Engineering an antibody Fv against a bacterial acetyltransferase

The target is a bacterial L-methionine sulfoximine/L-methionine sulfone acetyltransferase: MLLRDATQADLPAILAIFNDVIATSNAIYTETPATLEDRTAWFALRATQGYPVLVADDDGQVAGFASFGDFRPYPGYRHTVEHSVHIHRDWRGKGLGSLLTEALCERAAAIGKHVMVGAIDGANAGSIRMHEKLGFKEVGRMPEAAIKRGQWLDLVLMQRWLEAPGTVRND

The starting Fv, numbered sequentially along each chain, is: VH: QITLKESGPTLVKPTQTLTLTCTVSGFKFKHVLNHWIRQPPGKALEWLGVITNTDVTFYNAAFMSRLTITKDNSKNQVVLTMNNMDPVDTATYYCARLLGYNSTEEYWGQGTLVTVSS VL: DIQMTQSPSSLSASVGDRVTITCKASQDIYYYLAWYQQKPGKAPKLLIYDVSGYGTGVPDRFSGSGYGTDFTFTISSLQPEDIATYFCQQYYLLSFTFGQGTKLEIK

Predicted complex (target, then binder):
């Protein structure tokens, strides 16, 4: 298993995983499938921002992908990012979520980010536990914050420090 | 220290293919990320497309049918190819590195005039 | 695509005047907005990024404000060297888009 930066050749596999997650889970709060053009634009924009897109490569097959973006679109939040980690259905339960999440935190720290946020479906106890083992702490729970397929969903916010709390920033 | 220089200036006849080369120097990293932008005389800048540090391309929908951006990392060059040129494509063409996470600076080439006429 | 509309398209002012240029986005771009100065025959120069951050070496007479769809660029006291065309640009989404420009002249 190799963790590496994604390339353009990975986009069809990333799209397939992204759309499978939309169709079969609550991890993405939309019901509309994405297009290849949409994921290409998203990937190009991440690169322009200097934000990585990572893939887990199992002998040429994309087993999962991960990225982060700005937590909120206000200048005061510019040092806070939120991750997105998605595993191909055939590779779930093998610890890839942990590997990708840790790699994202390392990359975010390397570019000077202060906090990583995980926004997790409240019914996903496995993901919550996985994040706790990675040093995230639950900092909020929002009952019925989202709806998908007619079902109200709880949102759990988890936070990991990427540098020491209180580090002085003037950028 | 980082510099960008477009090839040209270029005179192209209608229906011909434009090829412009942007030579990049002074980068510490071997990964070039460049945008192409053009400016018709007296008009607004138009973003054409980008090639990223991981070789992903994305093009403005208005030009995507005839636009290709490639790069040669061994020569630190980014190449714009635009097919089926028309007099309305007359403009100054720029290669640029726009704002990124590790820089509050942008780098623009000086621009190159492309004239499309018979 | 996100359209960026500037006002006014041209402007004449005296040295020492306060100059204000506005830019309106066709949808929410939050704070992902830059202002550029372009002198004849030259490439654009970044003045302001993220609405109000200063580009390298930019005098403090230049400033920006706004959020969402409505943005303002200000020159607090116009100088002779400020004769140029000024553009806004959004970088919230690809394709990036630019305002049509405001040509500034000195009386």
């Amino acid at each position: 298993m190799l963790l590496r930066d994604a390339t353009q050749a990975d986009l069809p596999a990333i799209l397939a995983i992204f759309n499978d997650v939309i169709a079969t889970s609550n991890a993405i709060y939309t019901e509309t499938p994405a297009t290849l053009e949409d994921r290409t634009a998203w990937f190009a924009l991440r690169a322009t921002q200097g934000y990585p897109v990572l893939v887990a490569d199992d002998d040429g097959q994309v087993a999962g992908f991960a990225s982060f973006g700005d937590f909120r679109p206000y200048p005061g939040y510019r040092h806070t990012v939120e991750h997105s980690v998605h595993i191909h259905r055939d590779w779930r339960g093998k610890g890839l979520g942990s590997l990708l999440t840790e790699a994202l935190c390392e990359r975010a720290a390397a570019i000077g980010k202060h906090v990583m946020v995980g926004a997790i479906d409240g019914a996903n106890a496995g993901s919550i536990r996985m994040h706790e083992k990675l040093g995230f702490k639950e900092v909020g729970r929002m009952p019925e914050a989202a709806i998908k397929r007619g079902q109200w969903l709880d949102l759990v916010l988890m936070q990991r420090w990427l540098e020491a709390p209180g580090t002085v920033r003037n950028d | 220290q980082i510099t960008l220089k477009e090839s040209g200036p270029t005179l192209v006849k209608p229906t011909q293919t434009l090829t412009l080369t942007c030579t990049v120097s002074g980068f510490k990293f071997k990964h070039v990320l460049n945008h192409w932008i053009r400016q018709p005389p007296g008009k607004a800048l138009e973003w054409l497309g980008v090639i990223t540090n991981t070789d992903v391309t994305f093009y403005n929908a208005a030009f995507m049918s005839r636009l290709t951006i490639t790069k040669d990392n061994s020569k630190n060059q980014v190449v714009l190819t635009m097919n089926n040129m028309d007099p309305v494509d007359t403009a100054t063409y720029y290669c640029a590195r726009l704002l990124g996470y590790n820089s509050t600076e942008e780098y623009w080439g000086q621009g190159t005039l492309v004239t499309v006429s018979s | 695509d996100i359209q960026m509309t500037q006002s006014p398209s041209s402007l004449s002012a005296s040295v020492g005047d306060r100059v204000t240029i506005t830019c309106k986005a066709s949808q929410d771009i939050y704070y992902y907005l830059a202002w550029y100065q372009q002198k004849p025959g030259k490439a654009p120069k970044l003045l302001i990024y993220d609405v109000s951050g200063y580009g390298t070496g930019v005098p403090d007479r230049f400033s920006g404000s706004g959020y969402g769809t409505d943005f303002t660029f200000t020159i607090s006291s116009l100088q002779p060297e400020d004769i140029a065309t000024y553009f806004c640009q959004q970088y919230y989404l690809l394709s990036f888009t630019f305002g049509q420009g405001t040509k500034l002249e000195i009386k």

All structures and effects described here come from computation, and none has been measured in an experiment.

The first variant makes the change VH T52I in CDR-H2, where threonine rests against target helix residues A44 and A47. The model output is greatly impaired binding compared with the starting design, which remains the reference, meaning the best design so far. No reliable pose emerges. The larger isoleucine may fit poorly in this setting, but there are no contacts to confirm that.

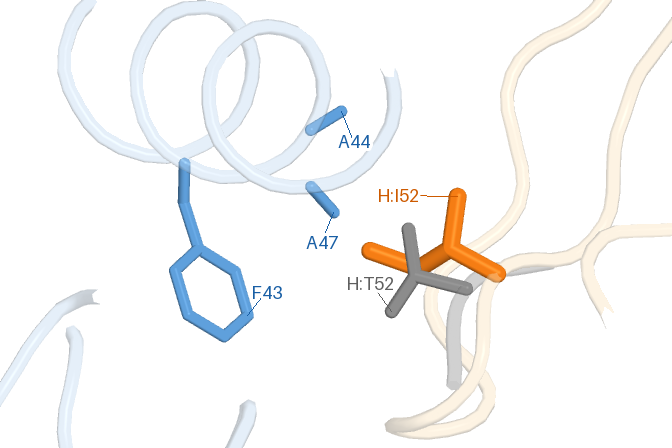
VH T52I is shown with the old side chain in gray, the new one in orange, and target F43, A44 and A47 in blue. Throughout, dashed lines are the polar contacts of just the one model drawn; the text goes by what most predictions agree on, which may be fewer bonds.

The next variant combines VH N53Y with VH Y101G. VH N53 only grazes target A47, while VH Y101, in CDR-H3, lies against target I111 and shares a backbone hydrogen bond with target Q49. The binder bearing both is predicted to engage the target far less tightly than the reference does. It cannot be placed with confidence. Glycine removes a ring and loosens the backbone, a plausible cost, although the two changes are not separated here.

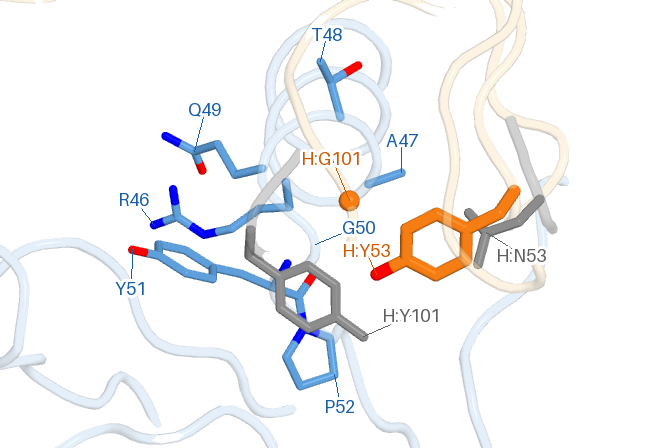
VH Y101G and N53Y are laid onto the earlier design's pose, beside target residues R46 through P52.

VH H31Y replaces a CDR-H1 histidine that has no consistent contact with the target. The model suggests that this leaves affinity far lower than before. No dependable pose is found, and the contacts do not explain the loss.

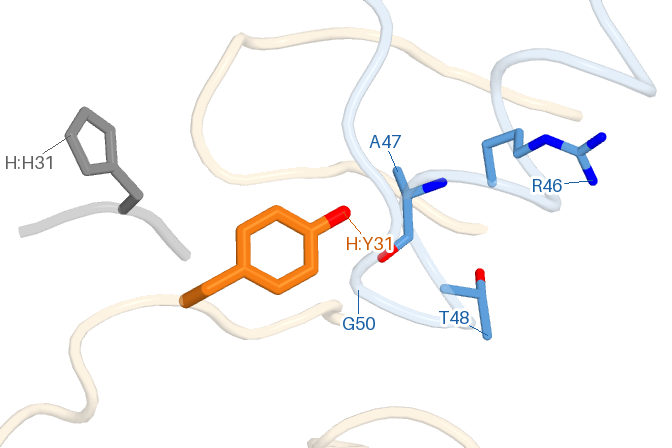
VH H31Y is laid onto the earlier design's pose, near target R46, A47, T48 and G50.

Another variant brings together VH N34D, T52I and V56D. In the reference, VH N34 in CDR-H1 has no steady partner on the target, VH T52 meets target A44 and A47, and VH V56 in CDR-H2 sits against target Q8 and F43. Carrying all three, the binder is predicted to bind better, and it becomes the reference.

The pose shifts. VH D56 contacts target T7, Q8 and F43 and hydrogen bonds to the Q8 backbone, VH I52 rests on target A47, and VH D34 still has no steady contact. Elsewhere, VH H31 gains packing and a hydrogen bond with target R107, and VH N53 gains a hydrogen bond to target D5. VH L33 moves from target A47 to T48, while VH F58 leaves target T40 and A41. Aspartate can accept a hydrogen bond from a backbone amide, which valine's side chain cannot, and the shift may make room for the isoleucine that fares badly alone. Still, the credit belongs to the set.

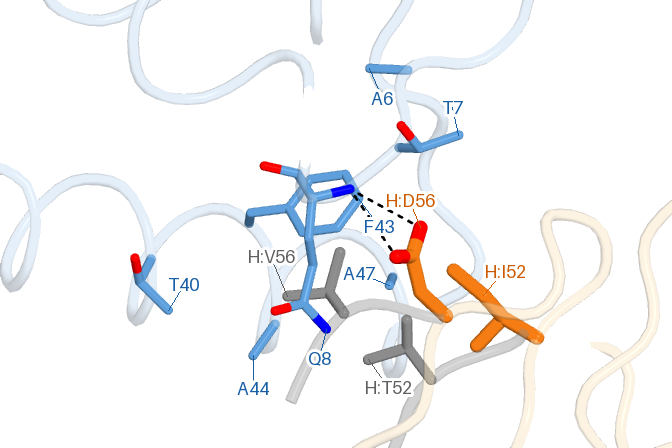
VH V56D and T52I are shown with target residues including T7, Q8, F43, A44 and A47.

On this background, VH T57Q and F58L alter neighbors in CDR-H2. VH T57 makes a backbone hydrogen bond to target Q8, and VH F58 now covers target F43, A44 and A47. For this pair the model returns severely impaired binding, with no trustworthy pose. Leucine may cover that nonpolar helix face less well than a phenyl ring, though the glutamine could also be responsible.

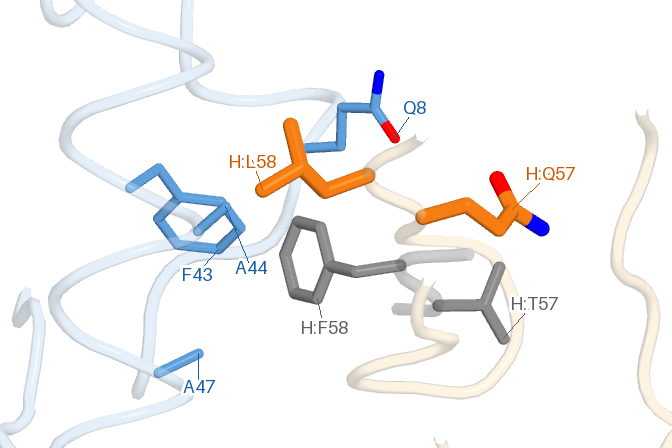
VH F58L and T57Q are shown with target Q8, F43, A44 and A47.

In the other chain, VL Y30L is paired with VL Y49W. VL Y30 in CDR-L1 lies on target P73, and the framework residue VL Y49 just brushes target R78 and H79. This binder is expected to engage the target much less tightly than the reference does. VL L30 hardly reaches target P73, although VL W49 settles against target R78 and VL L94 against target A44. VL Y31 loses its contact with target R78, and VH T57 its bond to target Q8. Aromatic rings stack well on proline, so losing that pairing may be part of the cost.

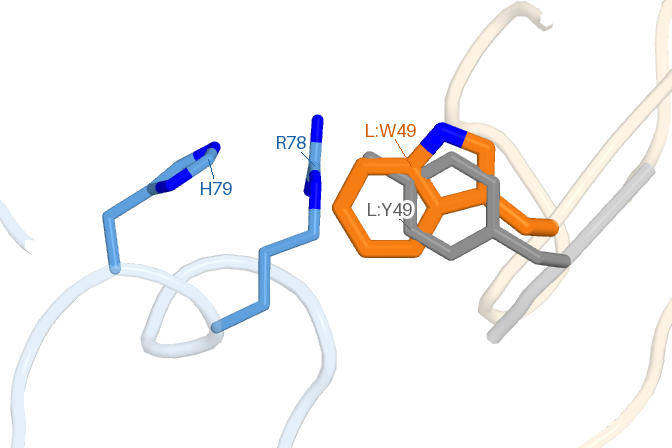
VL Y49W is shown beside target R78 and H79.

Next come VH F58L, VL Y32H and VL Y92F together. VH F58 covers target F43, A44 and A47, VL Y32 in CDR-L1 hydrogen bonds to target D70, and VL Y92 in CDR-L3 skims target L45. The model puts affinity lower than before. The Fv adopts a different pose, with VH L58 faintly touching target M1 and L99, VL H32 grazing target R107 and A110, and VL F92 against that same arginine. Disturbing contacts on both chains at once may be what unseats the earlier arrangement.

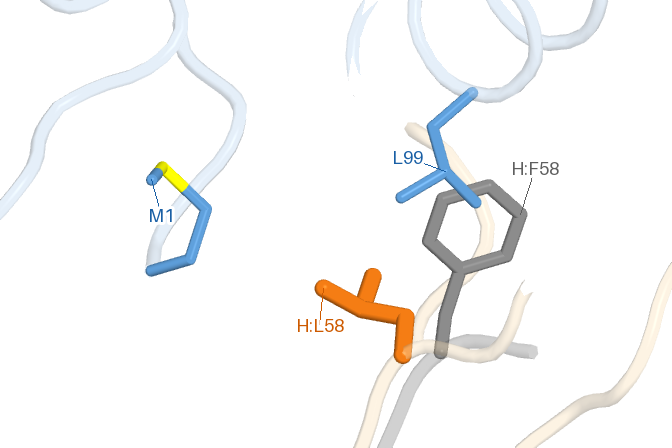
VH F58L is shown near target M1 and L99, with the old binder laid onto the new pose.

The following variant carries VH D56Q, VL Y32N and VL S52M. VH D56 holds the target Q8 backbone, VL Y32 bonds to target D70, and VL S52 in CDR-L2 scarcely meets target R78. With these changes, the binder is predicted to bind far worse than the reference. No convincing pose is available to inspect. The longer glutamine and the shorter asparagine could each miss a hydrogen bond made by the residue they replace.

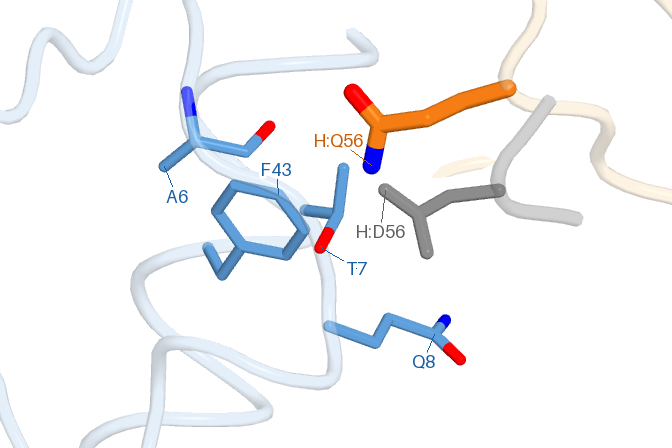
VH D56Q is shown with target A6, T7, Q8 and F43.

VH L33R puts arginine in place of a CDR-H1 leucine that leans on target T48. The computed result is impaired binding. The arginine keeps that contact and adds a hydrogen bond to the T48 backbone, but VH T54 loses touch with target D5 and VH N102 loses its bond to target Y51. Fitting in the long, charged side chain apparently costs more elsewhere than the new bond repays.

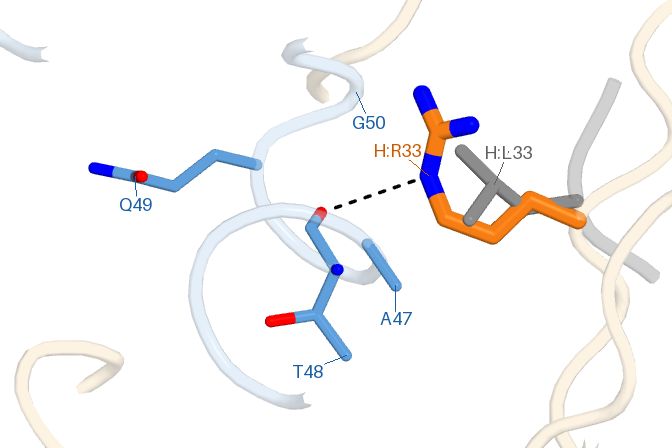
VH L33R is shown with target A47, T48, Q49 and G50.

VH H31D replaces the histidine that now lies against target R107 and hydrogen bonds to it. In the model, the binder bearing it engages the target far less tightly than the reference does. Despite the opposite charges, no salt bridge forms, and the aspartate has no steady contact at all. VH N53 and T54 also lose target D5, and VH N102 loses its bond to target Y51. Aspartate lacks a ring to lay against the arginine, and the nearby target D5 may repel it.

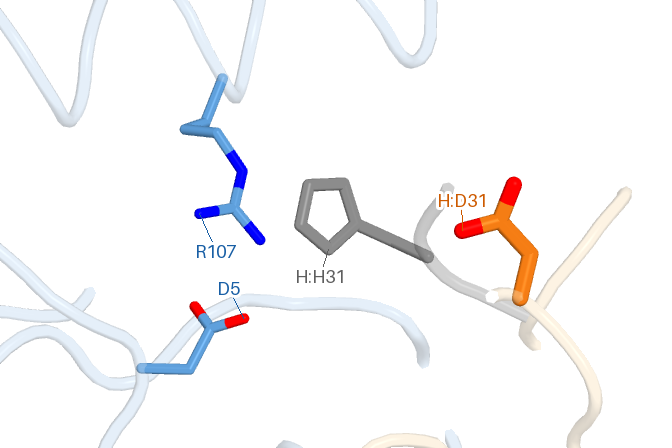
VH H31D is shown with target D5 and R107.

VH G100Y is then combined with VL Y92F. VH G100 in CDR-H3 lightly touches target T48, Q49 and G50, as VL Y92 does target L45. The model suggests that the pair lowers affinity. VH Y100 presses on target G50 and VL F92 stays marginal, while VH H31 lets go of target R107 and VH T54 of target D5. A bulky ring in place of glycine may nudge VH away from these partners, but neither change is tested alone.

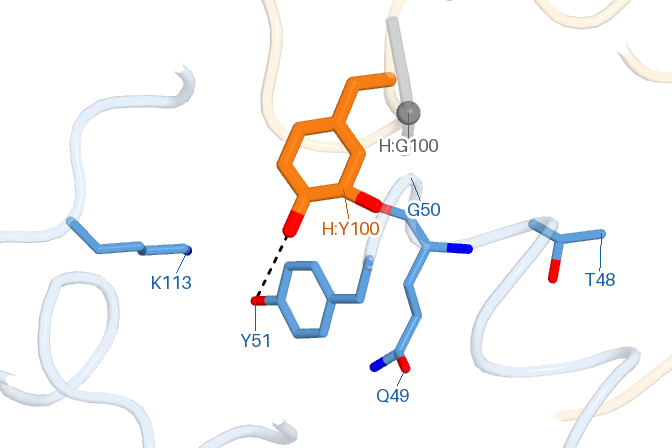
VH G100Y is shown with target T48, Q49, G50, Y51 and K113.

VL Y31F removes the hydroxyl from a CDR-L1 tyrosine that hydrogen bonds to target D70 and lies across target P73, Y74, P75 and R78. Carrying it, the binder is predicted to bind about like the reference, and the change is not kept. Phenylalanine gives up target D70 and R78 but still covers P73 through P75, which suggests that the ring does most of the work here.

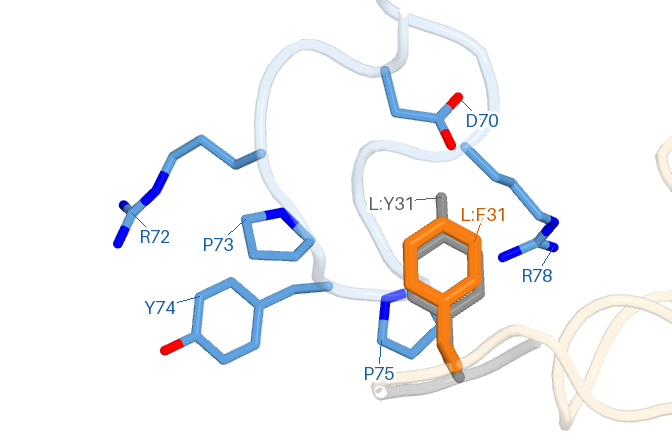
VL Y31F is shown with target D70, R72, P73, Y74, P75 and R78.

Another combination is VH L33I, VL Y32R and VL L94I. VH L33 contacts target T48, VL Y32 bonds to target D70, and VL L94 in CDR-L3 just reaches target A44. The model output is strongly impaired binding. VL R32 does not pair with target D70 and only brushes Q49, VH I33 grazes target A47, and VL I94 sits on target A44. VH Y101 picks up target R78, H79 and I111, but VH H31 loses target R107 and VH T54 loses target D5. The new contacts seem not to make up for those lost, and again a complementary charge does not guarantee a salt bridge.

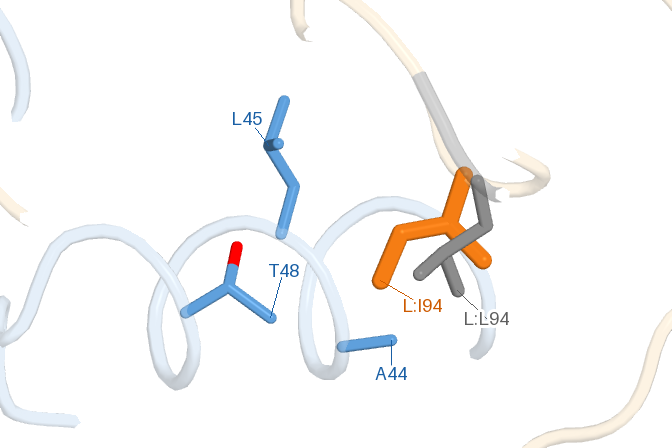
VL L94I is shown with target A44, L45 and T48.

VH N53Y now appears alone, replacing the CDR-H2 asparagine that hydrogen bonds to target D5. This binder is predicted to engage the target more tightly than the reference does, and takes its place. Tyrosine lies against target D5 without the hydrogen bond, and VH F58 loses its contact with target A47. The ring's broader surface is probably worth more than the small polar contact. Its earlier poor showing may therefore reflect the accompanying VH Y101G, the different background, or both.

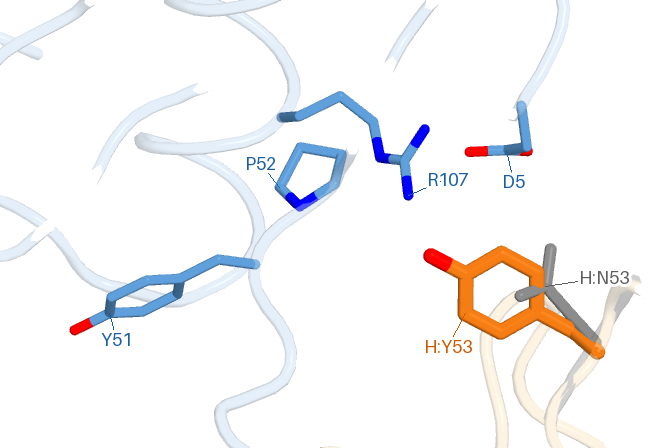
VH N53Y is shown with target D5, Y51, P52 and R107.

The next variant joins VH H31Y to VL S52D. VH H31 rests on target R107 and hydrogen bonds to it, while VL S52 is only just in contact with target R78. The model suggests that the pair leaves affinity higher than before, and both changes are kept. VH Y31 stays against target R107 without the hydrogen bond, and VL D52 forms a salt bridge with target R78. The charge pair is a plausible source of the gain, though it is not isolated. Tyrosine may be acceptable at VH 31 now because the shifted pose offers an arginine to lie on, a contact absent at the start.

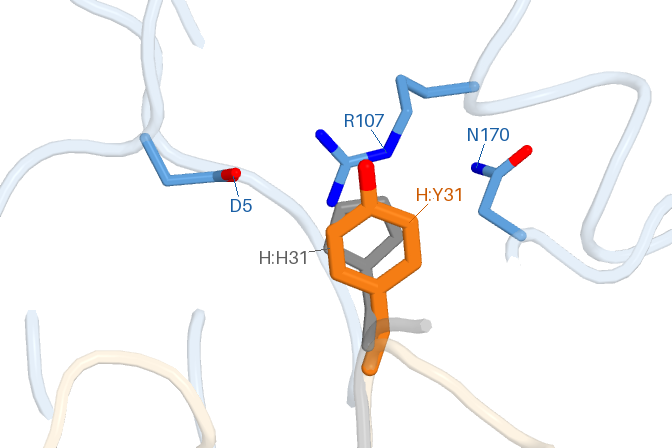
VH H31Y is shown with target D5, R107 and N170.

This is the best design overall, with a confidently modelled interface and far better predicted binding than the start. It carries VH H31Y, N34D, T52I, N53Y and V56D, plus VL S52D: VH: QITLKESGPTLVKPTQTLTLTCTVSGFKFKYVLDHWIRQPPGKALEWLGVIIYTDDTFYNAAFMSRLTITKDNSKNQVVLTMNNMDPVDTATYYCARLLGYNSTEEYWGQGTLVTVSS VL: DIQMTQSPSSLSASVGDRVTITCKASQDIYYYLAWYQQKPGKAPKLLIYDVDGYGTGVPDRFSGSGYGTDFTFTISSLQPEDIATYFCQQYYLLSFTFGQGTKLEIK

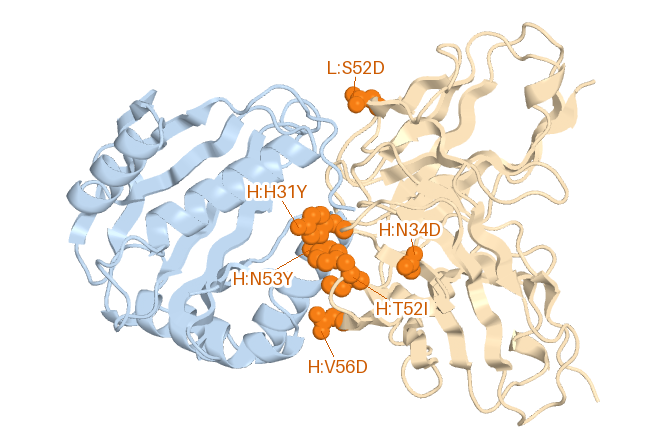
The final complex is shown with the target in pale blue, the binder in pale orange, and side chains that differ from the start as orange spheres.

For this target, the predictions favor aromatic packing supported by a few well-placed polar groups. In VH, that means rings at 31 and 53 against target R107 and D5, and aspartate at 56 on the target Q8 backbone, introduced together with VH D34 and I52. Nonpolar VH L33, I52 and F58 cover the target helix from F43 to T48, helped by VL L94 and F96, while VH Y101 and N102 hydrogen bond to target T48 and Y51. In VL, the favored design has rings at 30, 31 and 67 over the target's P73 to P75 loop, with the hydroxyl at VL 31 dispensable. It also has tyrosine at VL 32 for target D70 and aspartate at VL 52 for target R78.

The predictions argue against aspartate at VH 31, arginine at VH 33, and adding VH T52I or H31Y alone to the starting design. Every variant replacing VH F58, G100 or Y101, or VL Y30 or Y32, also fares worse, though always with other changes present. Above all, they disfavor gaining one local contact at the expense of the hold on target D5 and R107.